# Substitutions in a minibinder for a Nudix hydrolase domain-containing protein

The target is a Nudix hydrolase domain-containing protein from Alphaproteobacteria.

Target sequence: MPSLRTRLFHVYARLIRPMTLGVRALVENEKGDILLVRHTYIGGWHMPGGGVERAEPCEEALRREILEEGGIILTGPPRLIGIYSNHVSFPNDHVIVYHVTPDIWQAGKATAHGEIAEARWCSPADLPEGTTQGTRLRLEEVYRGAAPSPYWGGQKP

Starting binder sequence: NLSGYSAEQLLHMLKMYKNFLEDALALMIGEDEPEVQSIVRDIRKVLREMEDFKYKFRNGLFKNVEAIKEAMEDIIEKAKKIAARIVEYIKQ

Co-folded model of the target and the binder:
Amino acid sequence: MPSLRTRLFHVYARLIRPMTLGVRALVENEKGDILLVRHTYIGGWHMPGGGVERAEPCEEALRREILEEGGIILTGPPRLIGIYSNHVSFPNDHVIVYHVTPDIWQAGKATAHGEIAEARWCSPADLPEGTTQGTRLRLEEVYRGAAPSPYWGGQKP
Amino acid sequence: NLSGYSAEQLLHMLKMYKNFLEDALALMIGEDEPEVQSIVRDIRKVLREMEDFKYKFRNGLFKNVEAIKEAMEDIIEKAKKIAARIVEYIKQ
């Protein structure tokens, strides 16, 4: 028989001790290039992605974000690469990285009007200046056999 | 003190407060109690400011990153005050 005050307490408790999830996609094309995006106001090149909404499955968040930011329409299931603590940037945040290989997507039209300054296909061996460390570390793990880190930016809290 | 956070960190905080306010609103909106209805009105004002911010951000309508940060800081401070009002209500 929870009162209004009790229910509000639980809502408030979620505010002060949150855990959040984000998704990122390592999207490859047939040439072996990867898709990077740069936001209009926030610096750095990074993989397309974003936050997982309440009650939203992680793969649906990925599908939504890569369409919006990069015009990528998934046609098959992406493969999980890993899950990383992003505590240094956002307390209690975790990032889930998916691999989106050429066989499971087709081109569509990006819809992130004004929010995305540029989307670019880049060689994983020749990344644009200002590519974020979290992105660089994942590429070292995927393409160069680097030992996987449990941390997004490689730093233990 | 919000001045030490990056724009990305402030965006994250704004999302957390938006979710909190929406959840609180859903619980409080049907109550006739005047104090509760006063809080509901404040929540709705801040949620409208958040939607206006979202529109401007998605459409590239801010002058620079400092303007974005200032807008977010203002909204987050208002959301914090509402959270404090809710905490005081819970304690009654």

All structures and effects on binding described here are computed predictions, not laboratory measurements.

## N19Q, F20V and M28K

Q: What happens when the binder's first helix takes N19Q, F20V and M28K together?

A: The modelled interaction gets weaker. Originally, binder Phe20 rests against Val11, Tyr12 and Leu15 on a target helix, while binder Asn19 and Met28 meet target Arg54 and Leu8, respectively. The mutant cannot be placed reliably, so its contacts are unknown, though lost hydrophobic packing is a plausible cause.

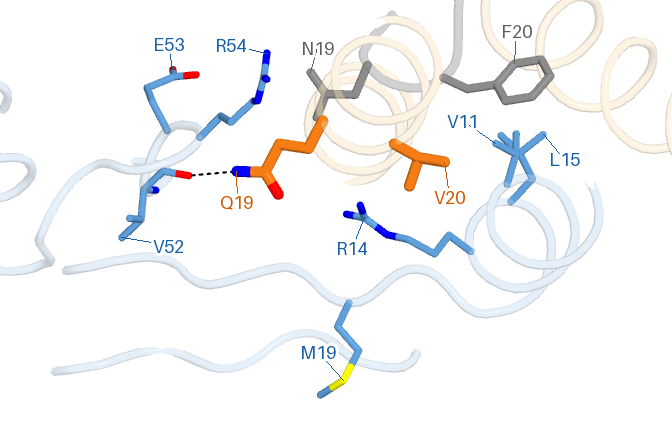
Close-up of F20V and N19Q near target Val11, Leu15 and Arg54, with old side chains gray, new ones orange and target residues blue. In every panel, a dashed line is a polar contact in that particular model; the description keeps to bonds found in a majority of the models.

## F20Y and D23L

Q: How does the starting design respond to F20Y and D23L?

A: Computed binding goes down, and the binding arrangement becomes uncertain. Binder Asp23 touches target Val11 and forms salt bridges with Arg14 and Arg54, which leucine cannot make. Tyrosine meanwhile brings a hydroxyl to a largely nonpolar patch. Either substitution could be responsible.

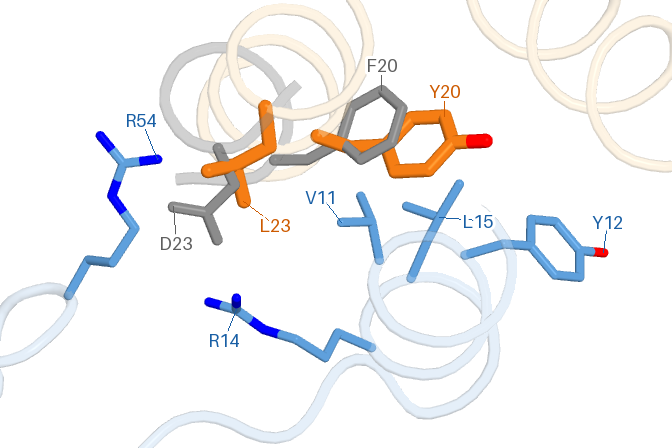
F20Y and D23L beside target Val11, Tyr12, Arg14, Leu15 and Arg54.

## F20D

Q: What does F20D do alone?

A: It is predicted to impair binding. No dependable pose emerges, but a small charged group probably makes a poor substitute for an aromatic ring against target Val11, Tyr12 and Leu15.

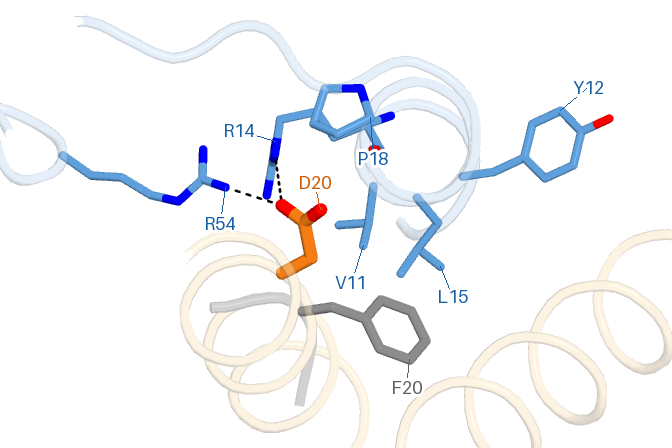
F20D with target Val11, Tyr12, Arg14 and Leu15.

## F20V

Q: And F20V, which keeps the position hydrophobic?

A: This is predicted to destabilize the complex too, again leaving its geometry unresolved. Hydrophobicity alone seems insufficient: short, branched valine probably cannot cover the surface that phenylalanine does.

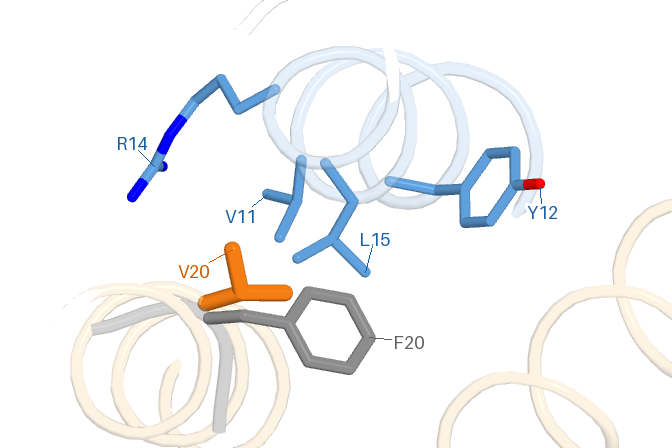
F20V next to target Val11, Tyr12, Arg14 and Leu15.

## F20I, D23K and Y89M

Q: Suppose F20I and D23K are combined with Y89M in the third helix?

A: Computed binding drops sharply, with no trustworthy pose. Binder Tyr89 lies against target Leu4, Arg5 and Leu8, with a backbone hydrogen bond to Arg5. The mutant gives up that ring and Phe20's, and puts a positive charge where aspartate pairs with target arginines. Each change may contribute.

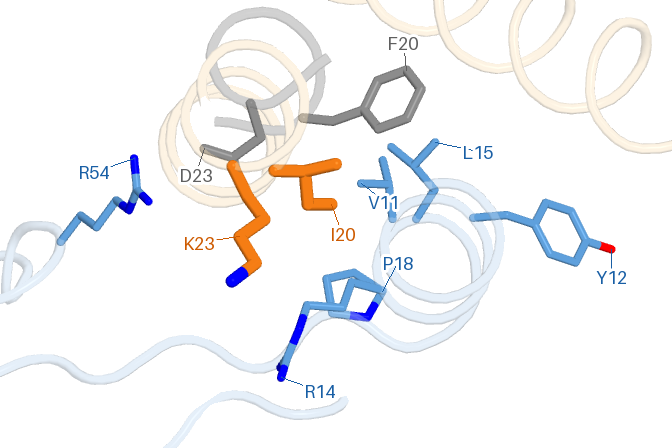
F20I and D23K near target Tyr12, Arg14, Leu15 and Arg54.

## F20I and I90Y

Q: What if F20I is paired with I90Y instead?

A: The modelled interaction gets much weaker, and the new contacts cannot be assigned. Binder Ile90 normally sits against target Leu8 and Phe9, on the helix that binder Phe20 also touches. Reshaping both side chains may spoil the fit along it.

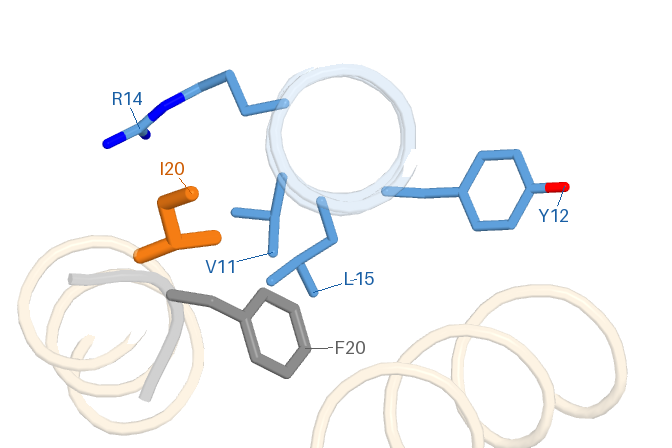
F20I alongside target Val11, Tyr12, Arg14 and Leu15.

## N19Y and L27V

Q: How do N19Y and L27V, both in the first helix, fare?

A: Computed binding stays about level, so neither is kept. Binder Tyr19 retains asparagine's contact with target Arg54 and adds a hydrogen bond to Glu53. Binder Val27 touches target Arg7 and Leu8, as leucine does, and binder Glu31 gains a salt bridge to that arginine.

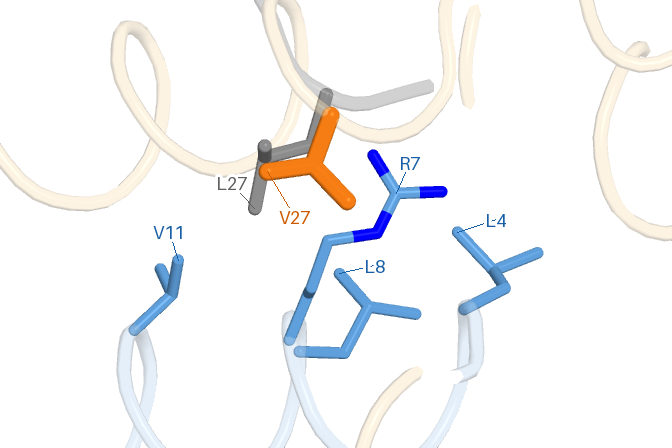
L27V among target Leu4, Arg7, Leu8 and Val11.

## N19Y

Q: What about N19Y by itself?

A: The modelled interaction is essentially unchanged, and the starting sequence remains the best design so far. Tyrosine again meets target Arg54 and hydrogen-bonds to Glu53. The added bond may simply replace one with water.

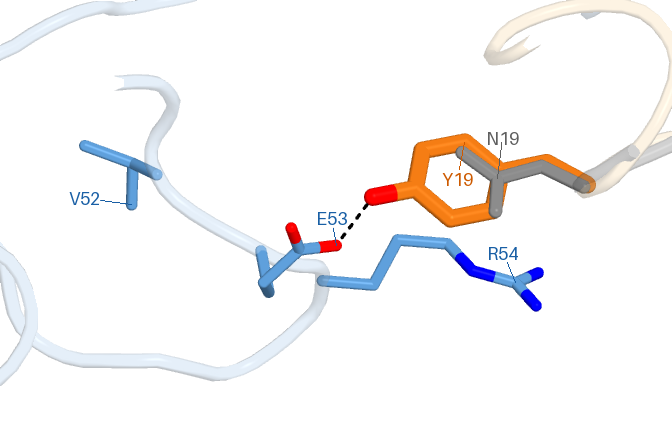
N19Y beside target Val52, Glu53 and Arg54.

## H12I, M16L and E73I

Q: What follows from H12I and M16L in the first helix, with E73I in the third?

A: They are predicted to improve binding, making this the best design so far. Binder Ile12 keeps histidine's contact with target Phe90 but loses Thr20. Binder Leu16 keeps methionine's contacts with target Pro18 and Thr20 and also reaches Phe90. Binder Met13 joins that ring as Glu8 leaves it, suggesting that nonpolar surroundings suit it. Binder position 73 makes no lasting target contact before or after, but no substitution can be credited individually.

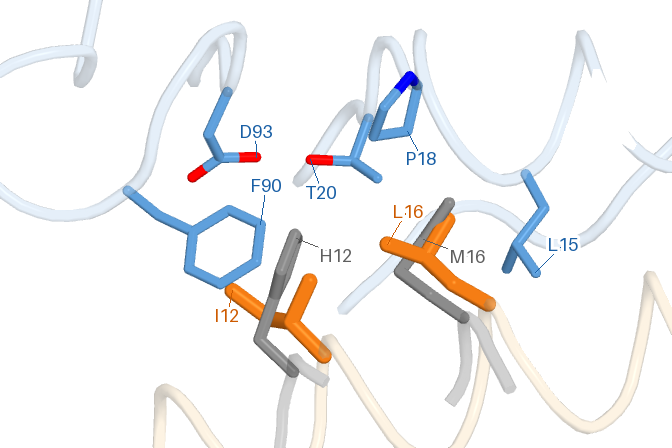
M16L and H12I near target Pro18, Thr20 and Phe90.

## K15N

Q: With those substitutions carried forward, what does K15N do in the first helix?

A: Predicted binding hardly moves, and lysine stays. Binder Lys15 forms a salt bridge with target Glu53, whereas asparagine finds no consistent partner. That bridge apparently contributes little.

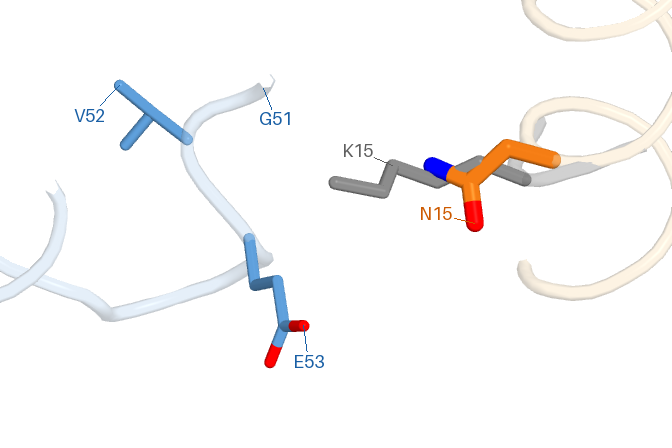
K15N with target Gly51, Val52 and Glu53.

## L27S, I86A and I90N

Q: How do L27S, I86A and I90N, spread over the first and third helices, affect the complex?

A: They are predicted to destabilize it severely. Binder Leu27, Ile86 and Ile90 all converge on target Leu8, with Leu27 also touching target Arg7 and Ile90 touching target Phe9. The mutant has no reliable placement, but its smaller or polar side chains probably dismantle this hydrophobic cluster.

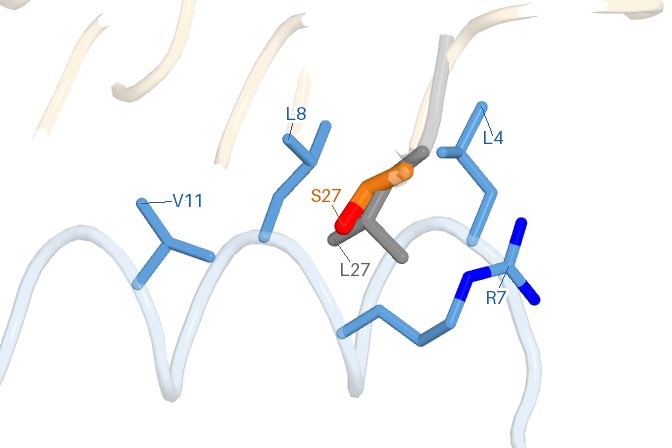
L27S beside target Leu4, Arg7, Leu8 and Val11.

## E8P

Q: What does E8P do near the beginning of the first helix?

A: The modelled interaction gets stronger, and this becomes the best design so far. Binder Glu8 by now touches target Ile42; proline keeps that contact and adds Tyr41. Binder Ala7 and Leu11 also settle against this tyrosine, while binder Ile68 leaves it. Proline is often tolerated in a helix's first turn, and its nonpolar ring may suit this target loop better than a carboxylate.

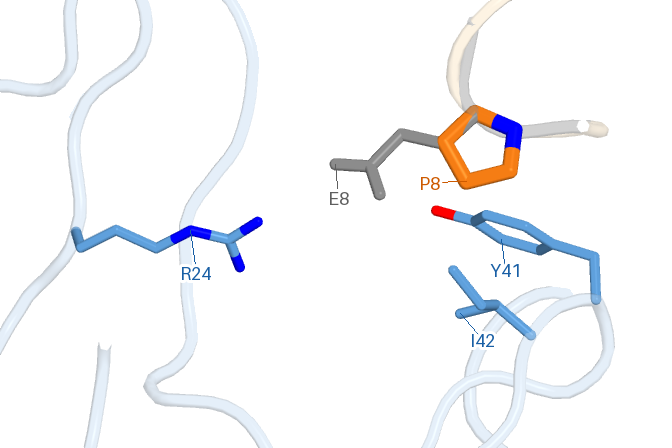
E8P near target Arg24, Tyr41 and Ile42.

## L16V

Q: With binder Pro8 in place, what is the effect of L16V?

A: Computed binding falls steeply. Binder Leu16 spans target Pro18, Thr20 and Phe90, whereas valine reaches only Pro18. Binder Met13 also loses target Phe90, although binder Pro8 gains it. Since methionine and leucine both reach target Thr20, side-chain length probably matters here.

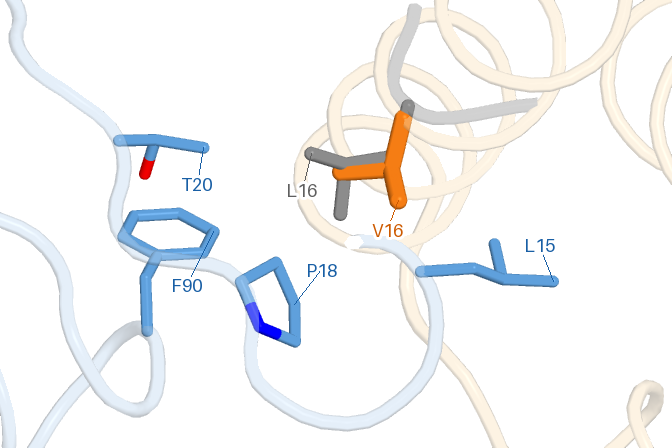
L16V among target Leu15, Pro18, Thr20 and Phe90.

## L11W

Q: How does L11W, also in the first helix, turn out?

A: It is predicted to impair binding. Binder Leu11 rests on target Tyr41, but tryptophan holds no stable target contact. Binder Ala7 and Pro8 lose that tyrosine too, while binder Ile68 returns to it. The bulky indole may disrupt the close fit.

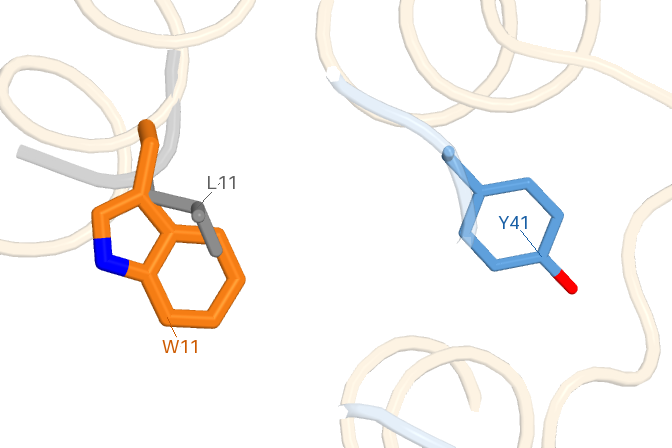
L11W with target Tyr41.

## K18R and N19Y

Q: What comes of the neighbouring first-helix substitutions K18R and N19Y?

A: Computed binding goes up, and both are kept. Binder Lys18 has no regular target partner, but arginine forms a salt bridge with target Glu53. Binder Asn19 here touches and hydrogen-bonds to target Arg54; tyrosine keeps the packing and hydrogen-bonds to Arg54's backbone and to Glu53. Because N19Y alone is neutral in the starting design, arginine or the pairing may explain the gain, though K18R is never tested alone.

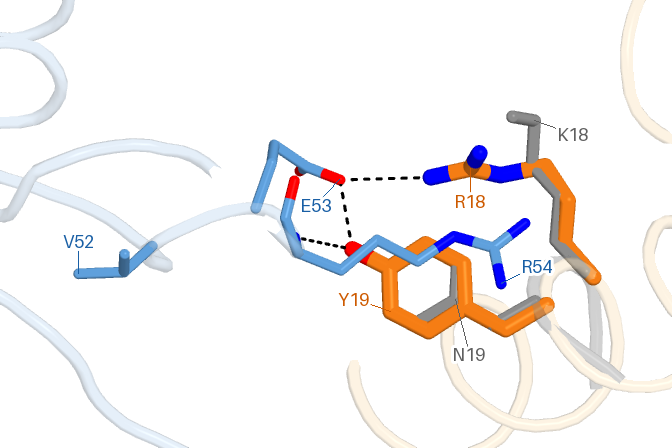
N19Y and K18R beside target Val52, Glu53 and Arg54.

## What the target wants from a binder

The best design overall carries E8P, H12I, M16L, K18R, N19Y and E73I, and its modelled interaction is far stronger than the starting design's.

Final sequence: NLSGYSAPQLLIMLKLYRYFLEDALALMIGEDEPEVQSIVRDIRKVLREMEDFKYKFRNGLFKNVEAIKEAMIDIIEKAKKIAARIVEYIKQ

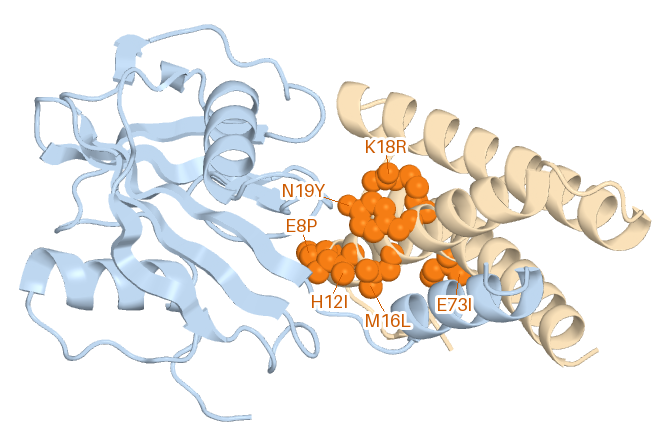
The whole final complex, with the target pale blue, the binder pale orange and side chains that differ from the start as orange spheres.

Along the target helix from Leu4 to Leu15, the predictions favor substantial hydrophobic side chains: binder Phe20, supported by Leu27, Ile86, Tyr89 and Ile90. Evidence is most direct for Phe20, since the others change only in combinations.

Around target Pro18, Thr20 and Phe90, they favor nonpolar packing from binder Ile12, Met13 and a residue with leucine's reach at 16. At target Tyr41 and Ile42, they favor the compact group of binder Ala7, Pro8 and Leu11.

Target Arg14, Glu53 and Arg54 appear to suit complementary charges and hydrogen bonds, supplied by binder Arg18, Tyr19, Glu22 and Asp23. Binder Lys15 seems dispensable.

In the binder, the predictions argue against valine at 16 or 20, aspartate at 20, tryptophan at 11, and stripping the hydrophobic cluster that surrounds target Leu8.